Mutating a nanobody against a four-helix bundle copper-binding protein

The target was a four-helix bundle copper-binding protein from Facklamia lactis, or possibly one domain of it: MTKEALMEKVLKCKQACDHCFEMCLQEEDANAMVDCIRTDRECSEVCGMVLQLGNRDSVVFNEIVIACVKICKVCAEECEKHAEHHEHCKECAEACRECEAACETFLK

The site was a largely helical face, rich in glutamate and lysine, with a few hydrophobic side chains. The starting binder was this nanobody: QVQLQESGGGLVQPGGSLRLSCAASGSISSDYTAGWYRQAPGKQREPVAISRTGVPPLYAEPVKGRFTISRDNAQNKVYLQMNSLKPEDTAVYYCWLDQSDELFGSWGQGTQVTVSS

Predicted complex (target, then binder):
């Protein structure tokens, strides 16, 4: 997998997490979405760091991609709990699973 | 470490059905996430169906209602029943299995599914 192909998936994942974060805050049952909101934010932050460091020949790029695997996995797991009834959670879970797989493939 | 072996791929006409099977071997916990991903020519690998204990299965929108993921935990097998197949379902299908105590998931080698008249 090329770095460019990875960065496409990471960008898509960041956008899905940012969208899901905002939509979860607007839910009538936002208290039920707290763990999803928290993981969306953290996943977006780590994805953002991958995007920034991917453009710079960073000496820690692989380490941040490793962190991205972990947070994408956690975020996907949380969003999957809500995906049946919340379209933004379904879309986020799919994007996080795609990004998780892309990060794993890049590191191999 | 877990090894995965897919089977059941092949050539089928539009509207037909296939059942993919994935045999998992090695050290497998009772609490794992399983899934099927696919990769069409010129595209990146994408999730098709994800199954985790205690959570309703997640299906990609293009396959919802046509594909069904199932598991046989006693035999460590994962299945994908694919009905009403369309040419856009043509791809290599990969079995995937993830355990909570490992960072990286395990992947099979893939099985080709071709839907063509």
């Amino acid at each position: 997998m090329t770095k460019e192909a990875l960065m496409e998936k990471v960008l898509k994942c960041k956008q899905a997490c940012d969208h899901c974060f905002e939509m979860c805050l607007q839910e009538e049952d936002a208290n039920a979405m707290v763990d999803c909101i928290r993981t969306d934010r953290e996943c977006s932050e780590v994805c953002g760091m991958v995007l920034q460091l991917g453009n710079r020949d960073s000496v820690v790029f692989n380490e941040i991609v490793i962190a991205c695997v972990k947070i994408c996995k956690v975020c996907a797991e949380e969003c999957e709990k809500h995906a049946e009834h919340h379209e933004h959670c379904k879309e986020c879970a799919e994007a996080c699973r795609e990004c998780e797989a892309a990060c794993e493939t890049f590191l191999k | 470490q877990v090894q995965l072996q897919e089977s059941g791929g092949g050539l089928v006409q539009p509207g037909g059905s296939l059942r993919l099977s994935c045999a998992a071997s090695g050290s497998i916990s009772s609490d794992y996430t399983a899934g099927w991903y696919r990769q069409a020519p010129g595209k990146q690998r994408e999730p098709v169906a994800i199954s985790r204990t205690g959570v309703p299965p997640l299906y990609a929108e293009p396959v919802k209602g046509r594909f069904t993921i199932s598991r046989d935990n006693a035999q460590n097998k994962v299945y994908l029943q694919m009905n009403s197949l369309k040419p856009e379902d043509t791809a290599v299908y990969y079995c995937w299995l993830d355990q909570s105590d490992e960072l990286f998931g395990s992947w099979g080698q893939g099985t080709q599914v071709t839907v063509s008249s």

All structures here were predicted, and the binding changes came from computationally assessing those interfaces, not from measurement. Numbering is sequential along each chain rather than by an antibody scheme. Each mutant was compared with the baseline, meaning the best design up to then.

With glutamate in place of Leu103, in CDR3, the binder was predicted to bind far worse. The leucine had rested against the target's Val69 and Lys70, with its backbone hydrogen-bonded to Lys73. The mutant could not be positioned reliably, so its contacts were unknown, but putting a charge against a valine was probably costly.

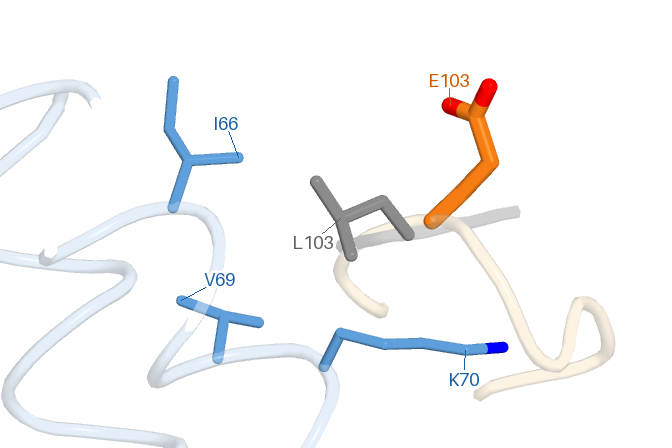
Glutamate in place of Leu103, overlaid on the baseline pose near the target's Ile66, Val69 and Lys70, with the old side chain gray, the new one orange and target residues blue. These views use one predicted model apiece and draw its polar contacts as dashes; the description keeps to bonds found in a majority of the models.

With isoleucine in place of Leu58, in CDR2, the modelled interaction was essentially unaffected. The leucine had touched the target's Lys90, and the isoleucine also reached Glu80, Ala83 and Glu94. Either hydrophobic shape apparently suited this spot, and the wider contact brought no clear gain, so leucine stayed.

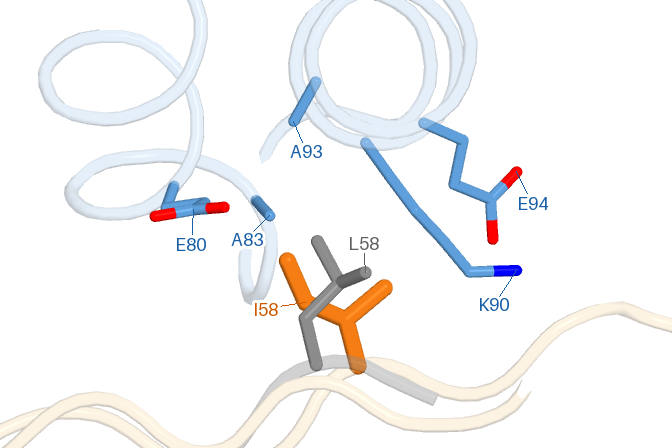
Isoleucine in place of Leu58, with the target's Glu80, Ala83, Lys90 and Glu94.

Swapping in glutamate in place of Asp98, in CDR3, left predicted binding much like the baseline's. The aspartate had formed a salt bridge with the target's Lys73 while sitting close to Glu77 and Glu100. The longer glutamate bridged to the target's Arg97 instead, but stayed near both acids and approached Glu104 too. It seemed to trade one mix of attraction and repulsion for another, and was not kept.

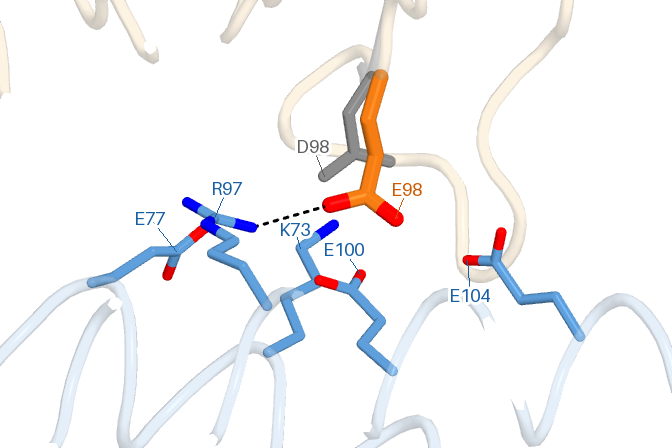
Glutamate in place of Asp98, among the target's Lys73, Glu77, Arg97, Glu100 and Glu104.

With asparagine in place of Asp98, the binder was expected to bind better. The salt bridge to the target's Lys73 became a hydrogen bond, and there was no longer a negative charge beside Glu77 and Glu100. Asparagine is about the size of aspartate but neutral, so it plausibly kept a useful polar contact while shedding repulsion. This became the baseline.

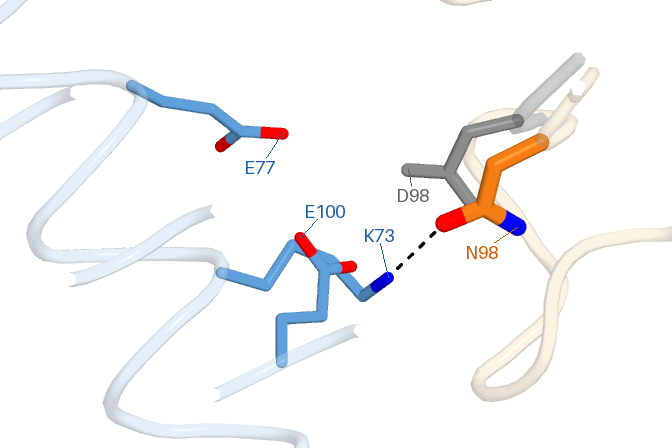
Asparagine in place of Asp98, with the target's Lys73, Glu77 and Glu100.

With tyrosine in place of Pro56, in CDR2, the computed interaction was about unchanged. Both residues lay against Glu84, in a target loop. The larger aromatic ring found no additional partner, which may be why it added nothing, and proline remained.

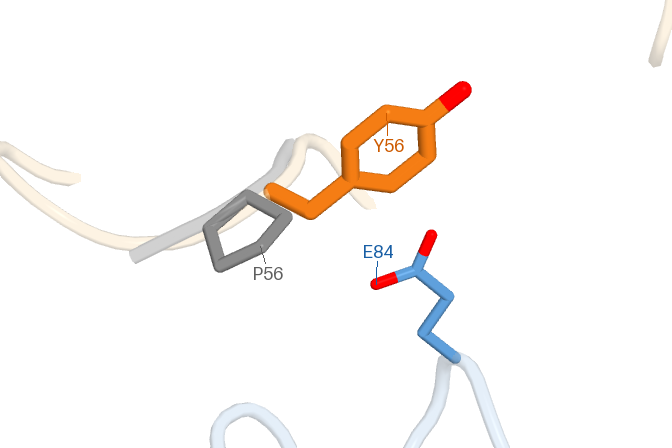
Tyrosine in place of Pro56, beside the target's Glu84.

Putting glutamate in place of Leu103, now on the Asn98 baseline, gave a weaker predicted binder. The leucine's snug fit against the target's Val69 and Lys70 gave way to glancing contact with Ile66, Val69 and Lys73. No salt bridge formed despite the nearby lysines, suggesting that this position relied on nonpolar packing, which uses a lysine's carbon chain rather than its charged tip.

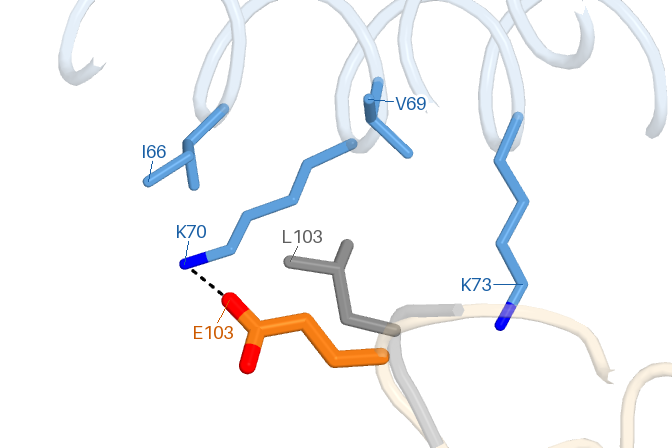
Glutamate in place of Leu103, near the target's Ile66, Val69, Lys70 and Lys73.

With threonine in place of Pro57, in CDR2, and serine in place of Gly105, in CDR3, the binder was predicted to bind better. Neither residue at 57 made lasting contact with the target. The serine kept glycine's backbone hydrogen bond to the target's Glu104 and added one from its hydroxyl, a natural donor for a carboxylate. That was the visible gain, but removing a proline can also change a loop, so the credit could not be divided. Both mutations were carried forward.

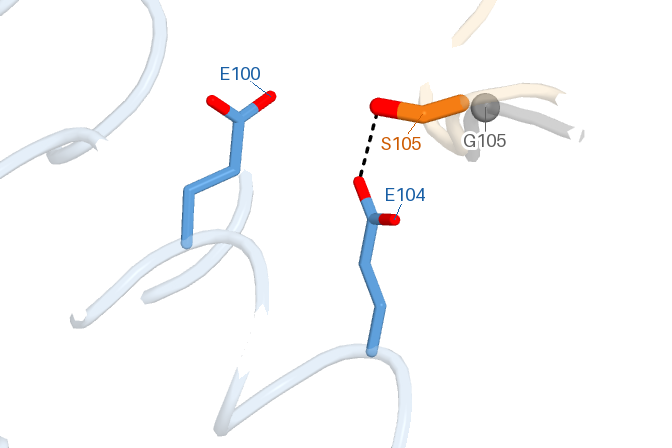
Serine in place of Gly105, with the target's Glu100 and Glu104.

With glycine in place of Val55, in CDR2, and glycine in place of Ser105, the modelled interaction was strongly disfavoured. The valine had lain against the target's Glu80 and Lys81, a contact glycine could not maintain, and position 105 kept only its backbone bond to Glu104. The binder's Tyr59 also lost its backbone bond to the target's Lys90. Lost contacts and looser loops could both have contributed, and neither mutation could be blamed alone.

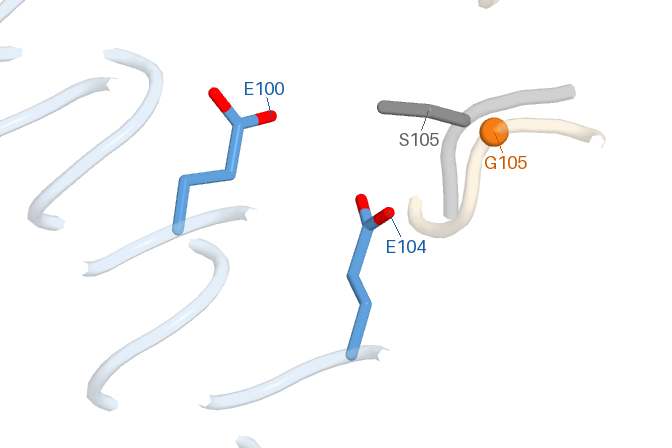
Glycine in place of Ser105, with the target's Glu100 and Glu104.

Swapping in isoleucine in place of Leu103 left the binder predicted to bind about as well as the baseline. It covered the target's Val69 and Lys70 just as leucine had, so hydrophobic character seemed to matter more than where the side chain branched. Leucine was retained.

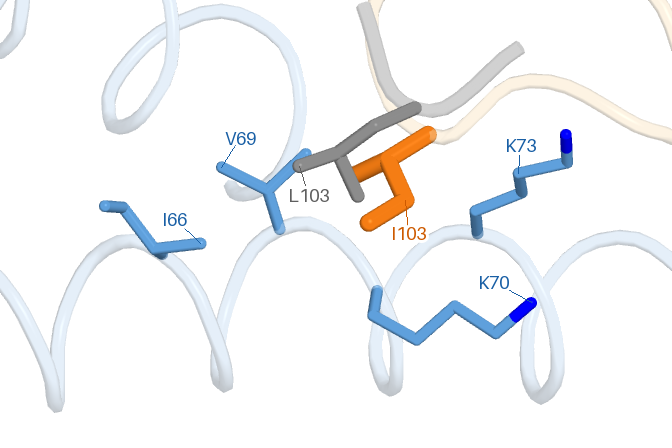
Isoleucine in place of Leu103, with the target's Ile66, Val69, Lys70 and Lys73.

With serine in place of Thr53, in CDR2, and aspartate in place of Asn98, the binder was expected to bind about equally well. Position 53 had no persistent target contact either way. Asparagine had hydrogen-bonded to the target's Lys73 and Glu100, whereas aspartate formed salt bridges with Lys73 and Arg97 but brought its charge near Glu77 and Glu100. The Arg97 bridge may have offset the repulsion, so asparagine's earlier advantage might have depended on context. Neither mutation was kept.

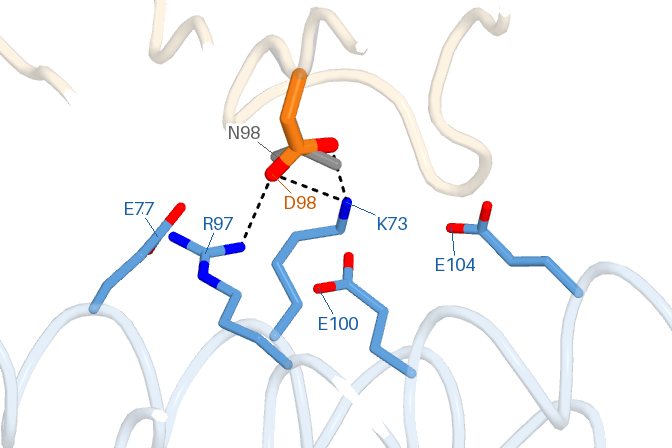
Aspartate in place of Asn98, among the target's Lys73, Glu77, Arg97, Glu100 and Glu104.

With histidine in place of Asn98 and asparagine in place of Ser105, the computed interaction was heavily disfavoured. Histidine still touched the target's Lys73 but lost the hydrogen bonds to it and to Glu100. Asn105 picked up those partners, while giving up serine's side-chain bond to the target's Glu104. The binder's Gln99, Ser100 and Glu102 lost their backbone bonds to that lysine, though Leu103 gained one. The two larger residues may together have disturbed how CDR3 sat.

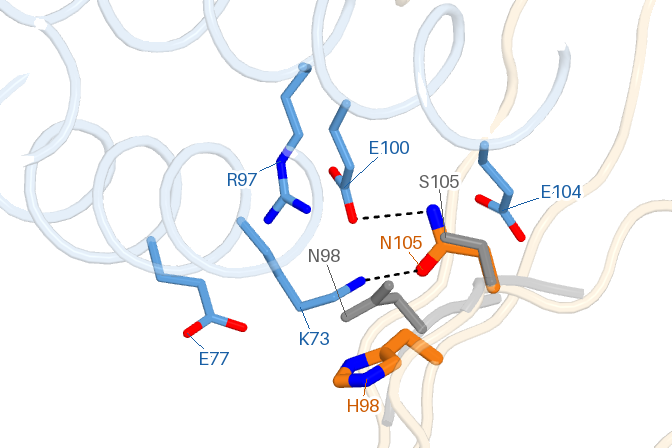
Histidine in place of Asn98 and asparagine in place of Ser105, with the target's Lys73, Glu100 and Glu104.

Swapping in arginine in place of Val55 and arginine in place of Asn98 gave a much weaker predicted binder. No dependable binding arrangement emerged. Arginine might look attractive on a glutamate-rich face, but the valine had touched the target's Lys81 as well as Glu80, and the asparagine had touched Lys73. Bulk or charge repulsion at either position could have been responsible.

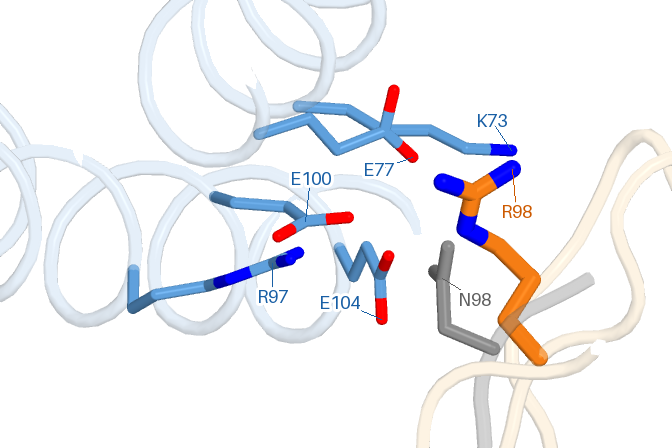
Arginine in place of Asn98, overlaid on the baseline pose near the target's Lys73, Glu77, Arg97 and Glu100.

With lysine in place of Leu103, the binder was predicted to bind far worse, and its placement was too uncertain to read contacts from. A positive charge would have faced the target's Val69, with Lys70 and Lys73 close by. Since glutamate had also fared poorly and isoleucine had been tolerated, the simplest inference was that this position needed a hydrophobic side chain.

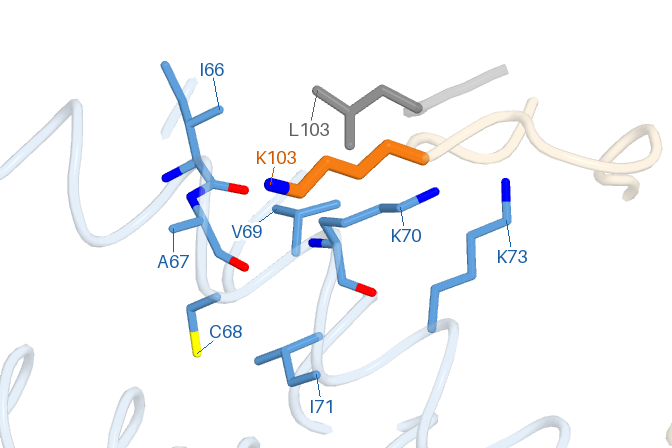
Lysine in place of Leu103, overlaid on the baseline pose near the target's Val69, Lys70 and Lys73.

With glutamate in place of Asn98 and asparagine in place of Phe104, in CDR3, the modelled interaction was sharply disfavoured. The glutamate exchanged asparagine's hydrogen bonds for a salt bridge to the target's Arg97, close to the acidic Glu77, Glu100 and Glu104. The phenylalanine had covered the target's Val69, Glu104 and Leu107, while its small polar replacement only grazed Glu104. Glutamate at 98 had earlier matched aspartate, so I would suspect the lost aromatic packing, though that mutation was not tested alone.

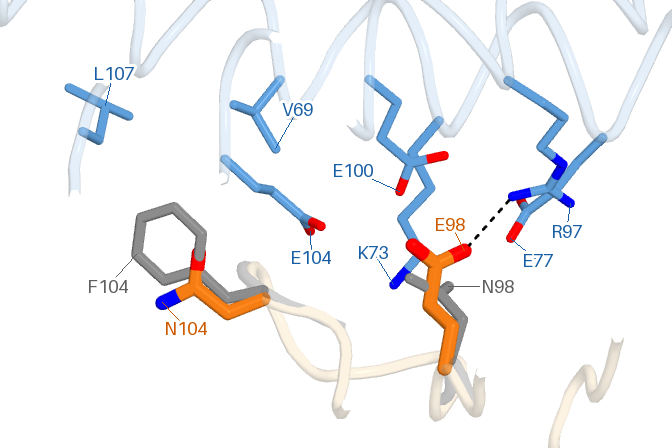
Glutamate in place of Asn98 and asparagine in place of Phe104, with the target's Val69, Arg97, Glu104 and Leu107.

Swapping in methionine in place of Ile50, in CDR2, produced a weaker predicted binder. The isoleucine had leaned on the target's Arg97, and methionine kept that contact and reached Glu80 too. The contacts did not explain the loss well, although the stiffer, branched isoleucine may have supported the loop better.

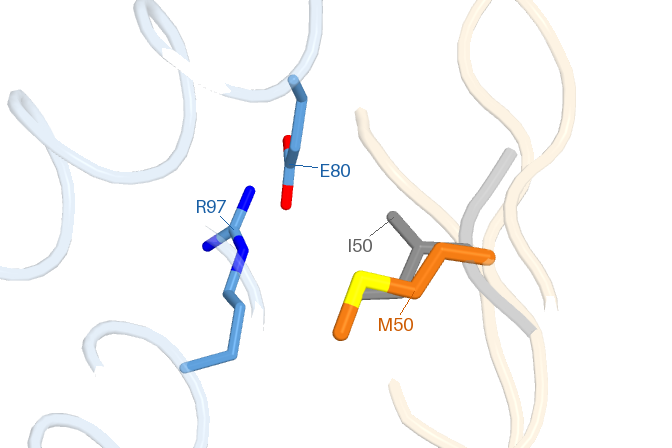
Methionine in place of Ile50, with the target's Glu80 and Arg97.

With methionine in place of Pro56, the binder was expected to bind better. Where proline had touched only the target's Glu84, methionine lay against Glu80 as well. The binder's Thr57 gained a backbone hydrogen bond to Glu84 and Leu58 met the target's Ala83, although Val55 drew away from Glu80 and Ile50 from Arg97. Since tyrosine had not helped, removing proline was probably not enough, and methionine's flexible chain seemed better able to lie along both glutamates. This became the baseline.

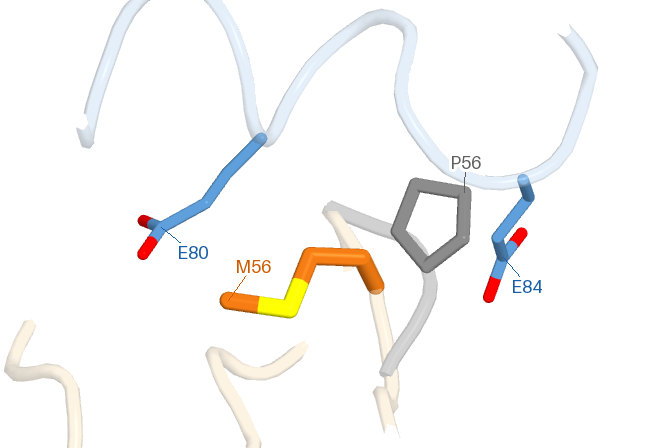
Methionine in place of Pro56, with the target's Glu80 and Glu84.

With serine in place of Ile50, the computed interaction was strongly disfavoured. By now the isoleucine only brushed the target's Glu80 and Arg97, and serine made no consistent contact. Farther away, the binder's framework residues Tyr37 and Gln44 lost hydrogen bonds to the target's backbone at Arg97 and Ala5, respectively. Taken with the methionine result, this suggested that isoleucine's shape helped hold the binding surface in position.

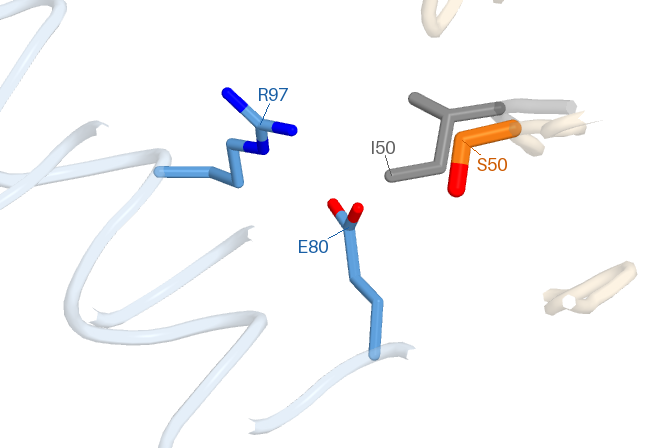
Serine in place of Ile50, with the target's Glu80 and Arg97.

Swapping in tryptophan in place of Val55 gave a far weaker predicted binder. The ring touched the target's Lys81, as valine had, but the neighbouring Met56 and Thr57 lost their packing on the target's Glu80 and backbone bond to Glu84, respectively. The binder's Asn98 also lost its hydrogen bond to the target's Lys73. The extra bulk probably displaced CDR2, and valine stayed.

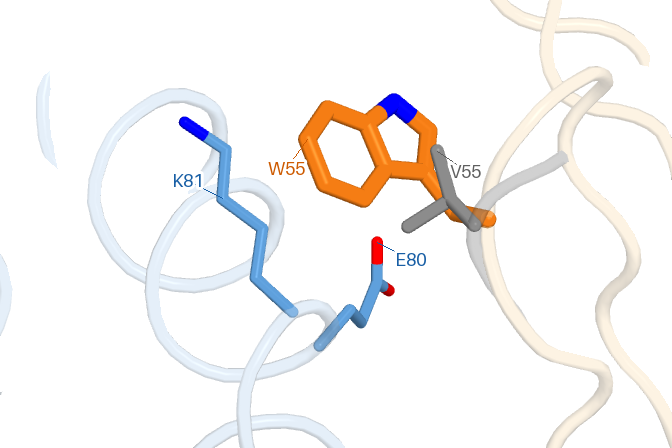
Tryptophan in place of Val55, with the target's Glu80 and Lys81.

The best design overall carried methionine in place of Pro56, threonine in place of Pro57, asparagine in place of Asp98 and serine in place of Gly105. It was predicted to bind far better than the starting nanobody, with a confidently modelled interface: QVQLQESGGGLVQPGGSLRLSCAASGSISSDYTAGWYRQAPGKQREPVAISRTGVMTLYAEPVKGRFTISRDNAQNKVYLQMNSLKPEDTAVYYCWLNQSDELFSSWGQGTQVTVSS

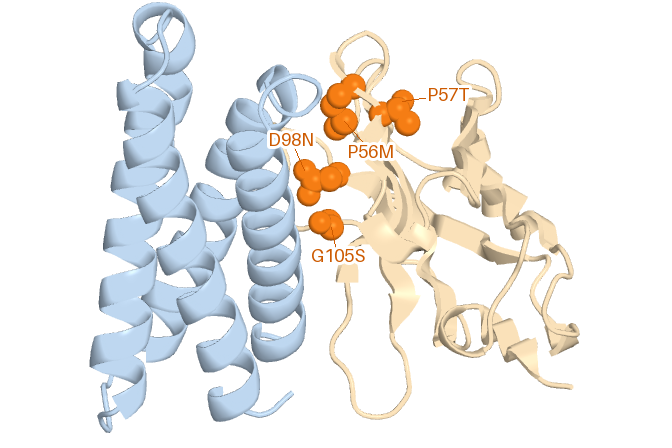
The final complex, with the target pale blue, the binder pale orange and side chains that differ from the start as orange spheres.

For this target, the predictions favoured hydrophobic CDR3 side chains over its Val69, Lys70 and Leu107: leucine or isoleucine at binder position 103, and probably phenylalanine at 104. Among the mixed charges nearby, they leaned towards small, neutral hydrogen-bonding residues, with Asn98 reaching the target's Lys73, Arg97 and Glu100, and Ser105, which arrived together with Thr57, reaching its Glu104. In CDR2 they favoured isoleucine at 50, a compact valine at 55 against the target's Lys81, and methionine at 56 along its Glu80 and Glu84, with either leucine or isoleucine at 58. The binder's unmutated framework residues Tyr37, Gln44 and Trp107 supplied further packing and hydrogen bonds.

The predictions argued against either charge at binder position 103, tryptophan at 55, and methionine or serine at 50. Histidine or arginine at 98, glycine or arginine at 55, and asparagine at 104 or 105 also looked risky, though each appeared only in a double mutant. Charged as this face was, the modelled gains came from well-fitted neutral side chains.